Scientist: The target is the phosphocarrier protein HPr from Xylella fastidiosa: MLEHELIVTNKLGLHARATAKLVQTMSKFQSNTTLSTKGREVNAKSIMGVMLLAASQGTVIRVRIDGEDEHTAMQALSELFENRFNEDT

The starting minibinder is: DKYSAEERKEFFRASKDLLKEFFGDDFDNFAEKYGEDSMEGEEGEIVFDVMQNASELVLEMLANQ

Co-folded model of the target and the binder:
């Protein structure tokens, strides 16, 4: 089980398109991924769930990844945040 | 903010079948916790925003076909 904090840095935050990309990426892994902030905890493989986070720019997301491929899953998720979900700002 | 609880309920009813079609069990799990009655409560605004964003995503997916 891995635990890490990531910061939402893209201007629009975890809006519909960014959410879809996050879920699409994480759905490729066997590991269970949980995202939490502001008292909400959601499954990273649920589009409806991740939208409920309502994470804006600057929001700190606590990530928990537990599974066989947890290290590669964490690397992929970290890269998405670093690349601002491939969005032109 | 700009929508009454009844307007949010109408949107929920109008969009749920489409969202179920595209999101399947993901939508069903959401709808078990947040039905149209949630549109009246403290969570009504965020539930409505989620339904709007999900509908917008569906429209984008359809435009790519």
């Amino acid at each position: 089980m891995l635990e890490h904090e990531l910061i939402v840095t893209n201007k629009l935050g975890l809006h519909a398109r960014a959410t879809a990309k996050l879920v699409q990426t994480m759905s490729k892994f066997q590991s269970n991924t949980t995202l939490s902030t502001k008292g909400r905890e959601v499954n990273a493989k649920s589009i409806m769930g991740v939208m409920l986070l309502a994470a804006s720019q600057g929001t700190v997301i606590r990530v928990r990844i537990d599974g066989e491929d947890e290290h590669t899953a964490m690397q992929a998720l970290s890269e998405l945040f670093e690349n601002r979900f491939n969005e032109d700002t | 903010d700009k929508y009454s609880a009844e307007e949010r309920k109408e949107f929920f009813r109008a969009s749920k079948d489409l969202l179920k079609e595209f999101f399947g069990d993901d939508f069903d799990n959401f709808a078990e916790k947040y039905g149209e009655d949630s549109m009246e409560g403290e969570e009504g605004e965020i539930v409505f925003d989620v339904m709007q964003n999900a509908s917008e995503l569906v429209l984008e997916m359809l435009a790519n076909q």

All structures here are computed, so every effect on binding is a prediction rather than a measurement.

What happens with binder swaps F to I at position 30 and I to D at 46?

Colleague: They are expected to hurt badly. F30 rests against the target's M48 and L52, and I46 grazes that leucine; afterwards, no reliable complex emerges. Losing a ring and adding a charge probably suit this greasy patch poorly.

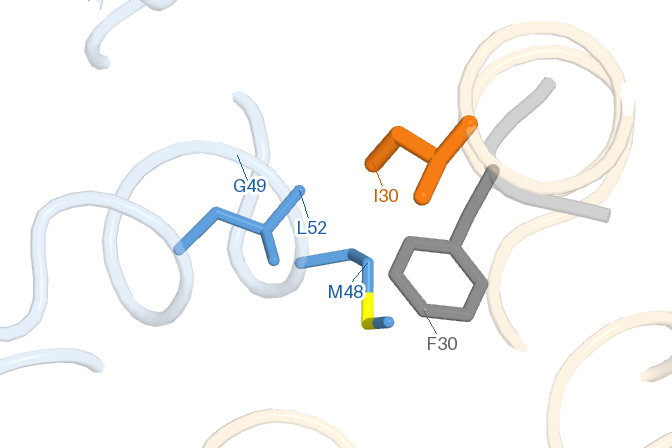
F to I at 30 beside target M48, G49 and L52, with the old side chain gray, the new orange and the target's residues blue. Only one of the repeated predictions is pictured each time, with dashes for its possible hydrogen bonds; only those that persist from model to model count as bonds in the text.

Scientist: From the start again, D to P at 26, F to T at 30 and A to W at 54?

Colleague: A large predicted loss, with the binder's placement uncertain. D26 normally hydrogen-bonds to target S46 and the backbone of I47 and M48, which proline's side chain cannot do. Threonine offers less nonpolar surface, and tryptophan may crowd target M48.

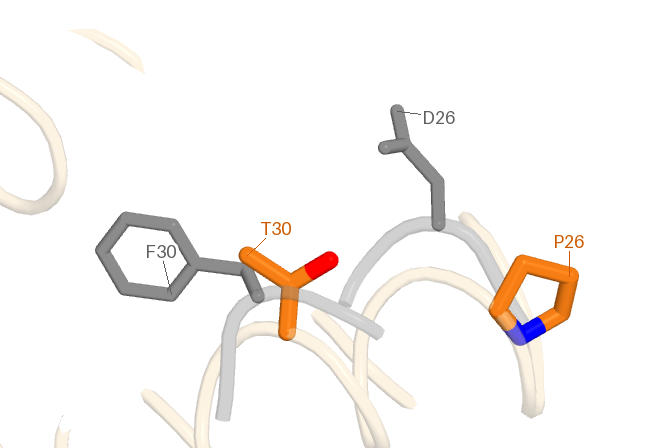
D to P at 26 and F to T at 30, with the old binder overlaid on the new pose.

Scientist: And I to M at 46, L to H at 57 and E to D at 60?

Colleague: That scores far below the parent, still the starting design. There, L57 meets target A20 and I47, and E60 forms a salt bridge with target R17. The variant has no dependable pose; histidine may be too polar, or aspartate too short.

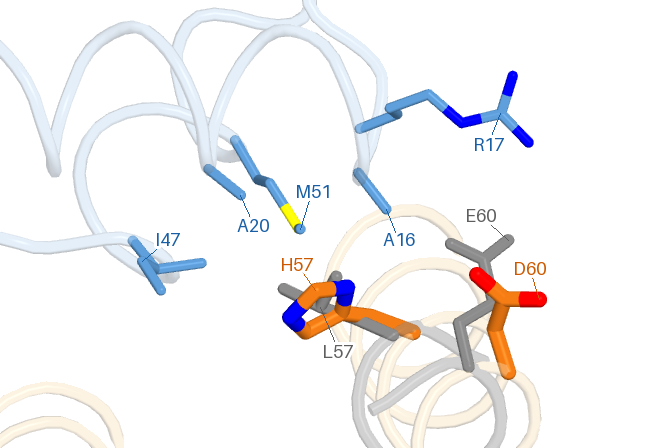
L to H at 57 and E to D at 60, with target A16, R17, A20, I47 and M51.

Scientist: What about F to V at 23 and D to E at 26?

Colleague: This step is predicted to weaken binding greatly, and the docking becomes uncertain. Valine may not reach target I47 as F23 does. Glutamate keeps the charge, but its extra carbon could misalign the hydrogen bonds.

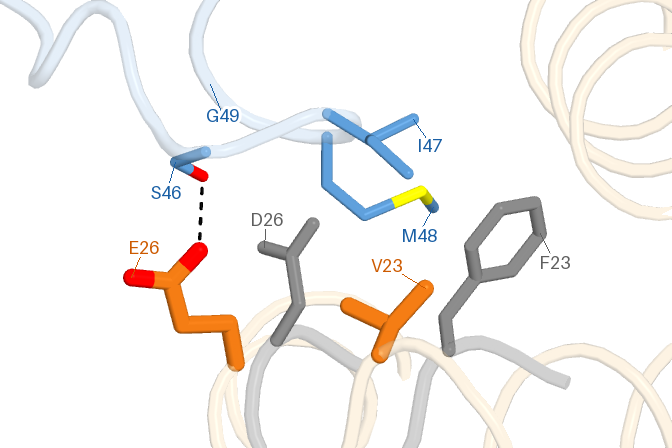
F to V at 23 and D to E at 26, near target S46, I47, M48 and G49.

Scientist: N to M at 53, with S to T at 55?

Colleague: A slight predicted gain, making this the parent. N53 touches target A16 and M51, while methionine keeps only M51, perhaps as a better nonpolar partner. Position 55 has no stable target contact either way, though it could contribute.

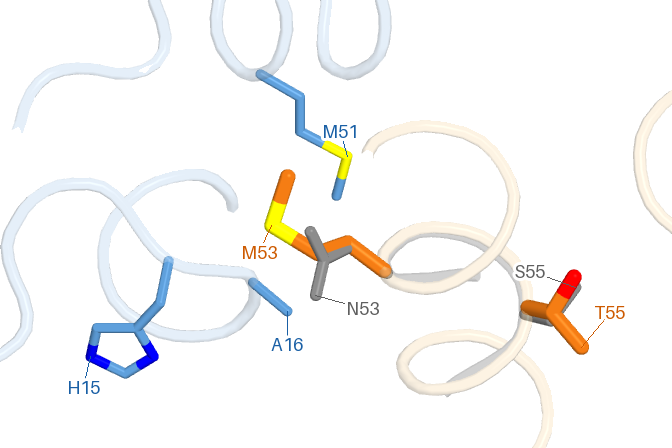
N to M at 53 and S to T at 55, with target H15, A16 and M51.

Scientist: How do F to M at 22 and V to A at 50 fare?

Colleague: They score slightly above the parent and are kept. Position 22 stays off the interface. Alanine retains valine's contacts with target M51 and L52, and binder L57 now reaches that methionine too, possibly because the smaller residue lets the helix settle closer.

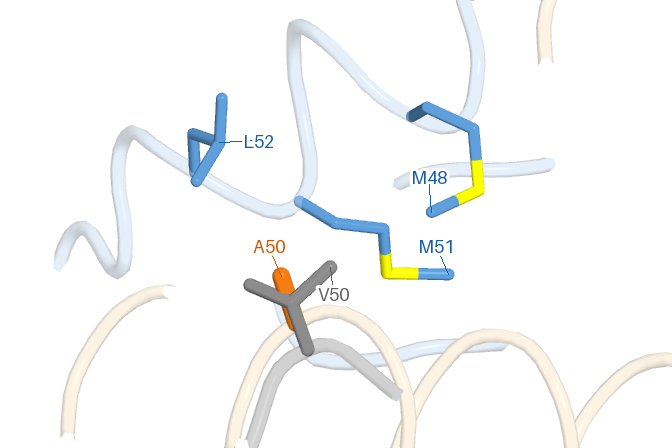
V to A at 50, beside target M48, M51 and L52.

Scientist: F to M at 27 and L to Y at 57?

Colleague: The pair is expected to hurt, so the parent stays. Position 27 still touches target M48, now joined by binder L19. Tyrosine keeps target A20 and I47 but trades M51 for A16, suggesting that leucine fits this spot better.

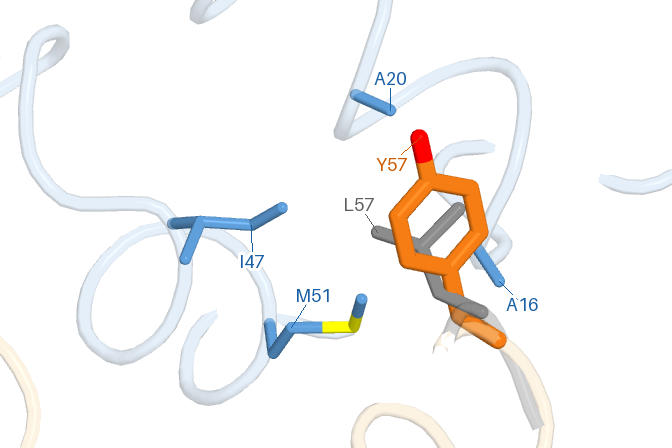
L to Y at 57, among target A16, A20, I47 and M51.

Scientist: Suppose D to L at 26, A to W at 50 and M to W at 53?

Colleague: That is predicted to be very damaging, leaving no trustworthy pose. Leucine cannot supply aspartate's hydrogen bonds. In the parent, A50 lies against target M51 and L52, and M53 against target H15 and M51; two tryptophans may overfill that space.

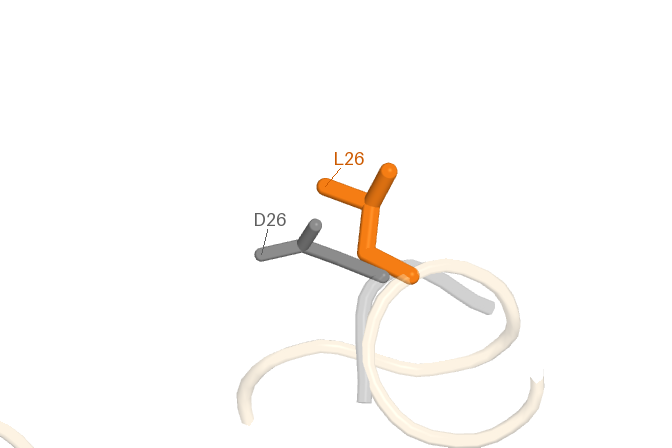
D to L at 26, with the old binder superimposed on the new pose.

Scientist: What of Y to P at 3, F to Y at 12 and K to S at 20?

Colleague: These are predicted to strengthen binding and carry forward. None steadily touches the target before or after, although binder D26 gains packing against target I47. The effect may be indirect; the contacts don't establish a cause.

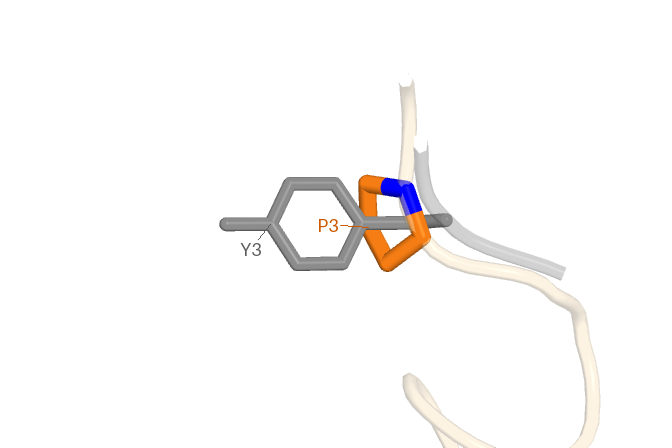
Y to P at 3, with no target residue close enough to draw.

Scientist: Then D to S at 1, E to A at 10 and D to S at 49?

Colleague: This step is expected to help and becomes the parent. These positions also lack steady target contacts, but binder I46 now nestles against target L52. Removing three negative charges might ease repulsion within the binder.

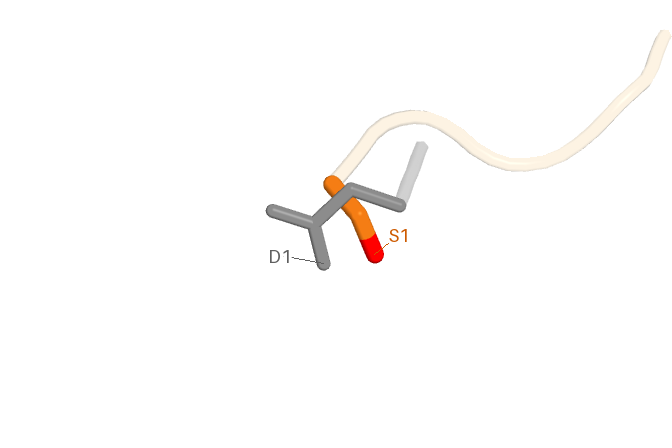
D to S at 1, with the old binder laid over the new pose.

Scientist: K to P at 2, F to L at 23 and E to K at 32?

Colleague: They are predicted to be slightly advantageous, and all are retained. L23 touches target I47 and M48, where phenylalanine reaches only I47. Branched leucine may fit better, though the other swaps, both off the interface, could share the credit.

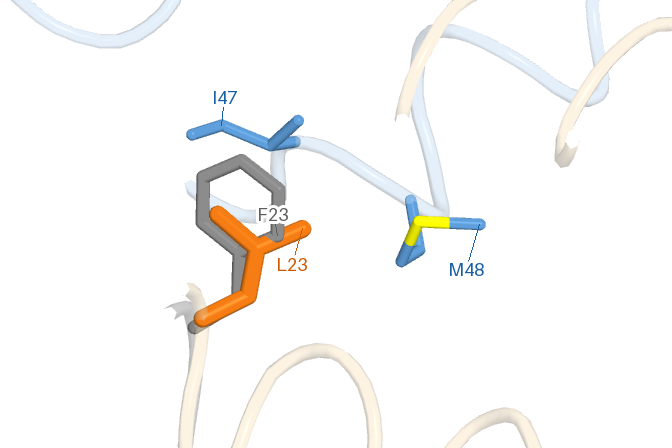
F to L at 23, next to target I47 and M48.

Scientist: How about E to D at 43 and M to V at the binder's position 51?

Colleague: A predicted loss, so neither is kept. The parent's E43 forms a salt bridge with target R40, which aspartate scarcely reaches, presumably being too short. Position 51 only brushes target M48 either way. Other contacts shift too, with binder L23 losing that methionine.

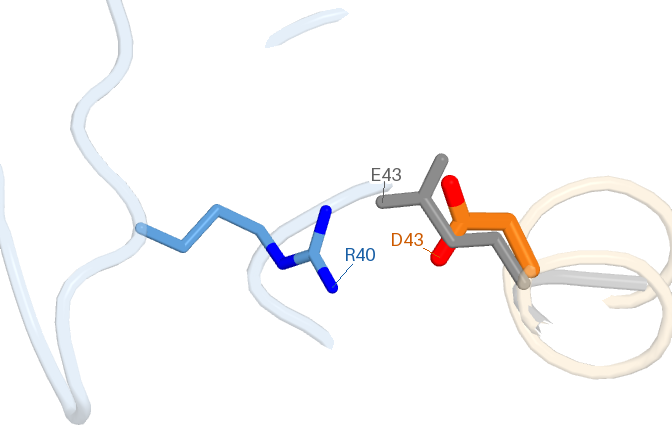
E to D at 43, with target R40.

Scientist: And F to S at 27 with F to E at 30?

Colleague: They score far below the parent, and the binder cannot be placed reliably. Both rings cover target M48, and F30 also meets target L52. Polar replacements probably dismantle that hydrophobic cover.

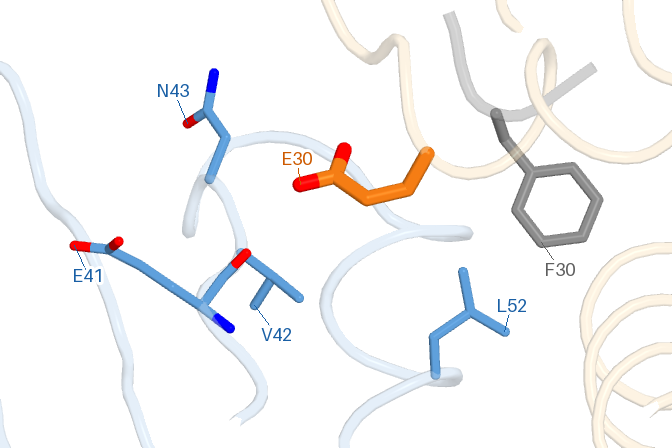
F to E at 30, with the old binder overlaid on the new pose and target E41, V42, N43 and L52 drawn.

Scientist: What about L to F at 23, A to V at 50 and E to D at 60?

Colleague: Together they are predicted to weaken binding. F23 loses target M48, while V50 keeps target M51 and L52, and D60 still pairs with target R17. Among other shifts, binder L57 loses target M51, and E43 loses its salt bridge. The restored bulk may reseat the binder, consistent with the earlier steps at 23 and 50.

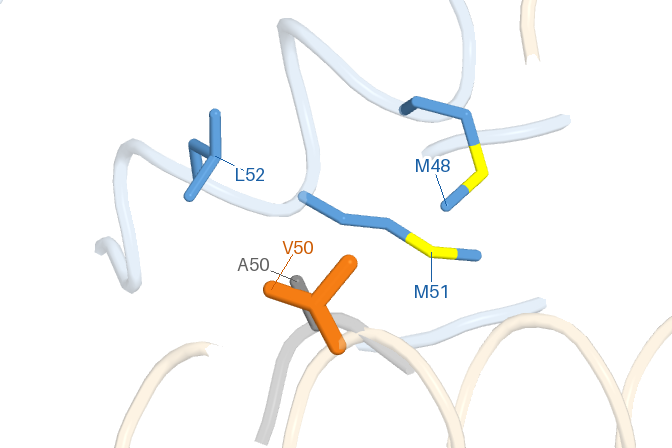
A to V at 50, near target M48, M51 and L52.

Scientist: Which design comes out best overall?

Colleague: The parent of that step, which scores far above the start and has a confidently predicted interface: SPPSAEERKAFYRASKDLLSEMLGDDFDNFAKKYGEDSMEGEEGEIVFSAMQMATELVLEMLANQ

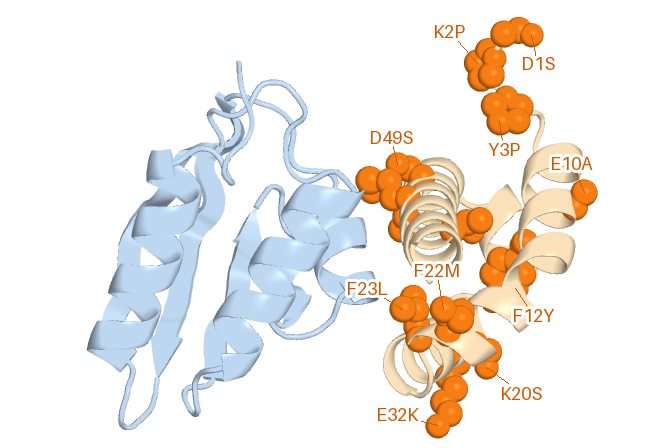
The final complex, with the target pale blue, the binder pale orange and side chains that differ from the start as orange spheres.

Scientist: So what does this target want from a binder?

Colleague: The predictions favor a fitted hydrophobic cover over target I47, M48, M51 and L52. The binder supplies rings at 27 and 30, leucines at 23 and 57, nonpolar I46 and M53, and small alanines at 50 and 54.

Around that patch, they favor polar anchors: D26 for target S46 and the adjoining backbone, E43 and Y34 for target R40, and an acid at 60 for target R17.

They disfavor polar replacements for the rings, bulk at 50 and 54, tyrosine or histidine at 57, replacing D26 and shortening E43. Positions outside the interface also seem to matter. Because the swaps come in groups, each single-position preference remains an inference.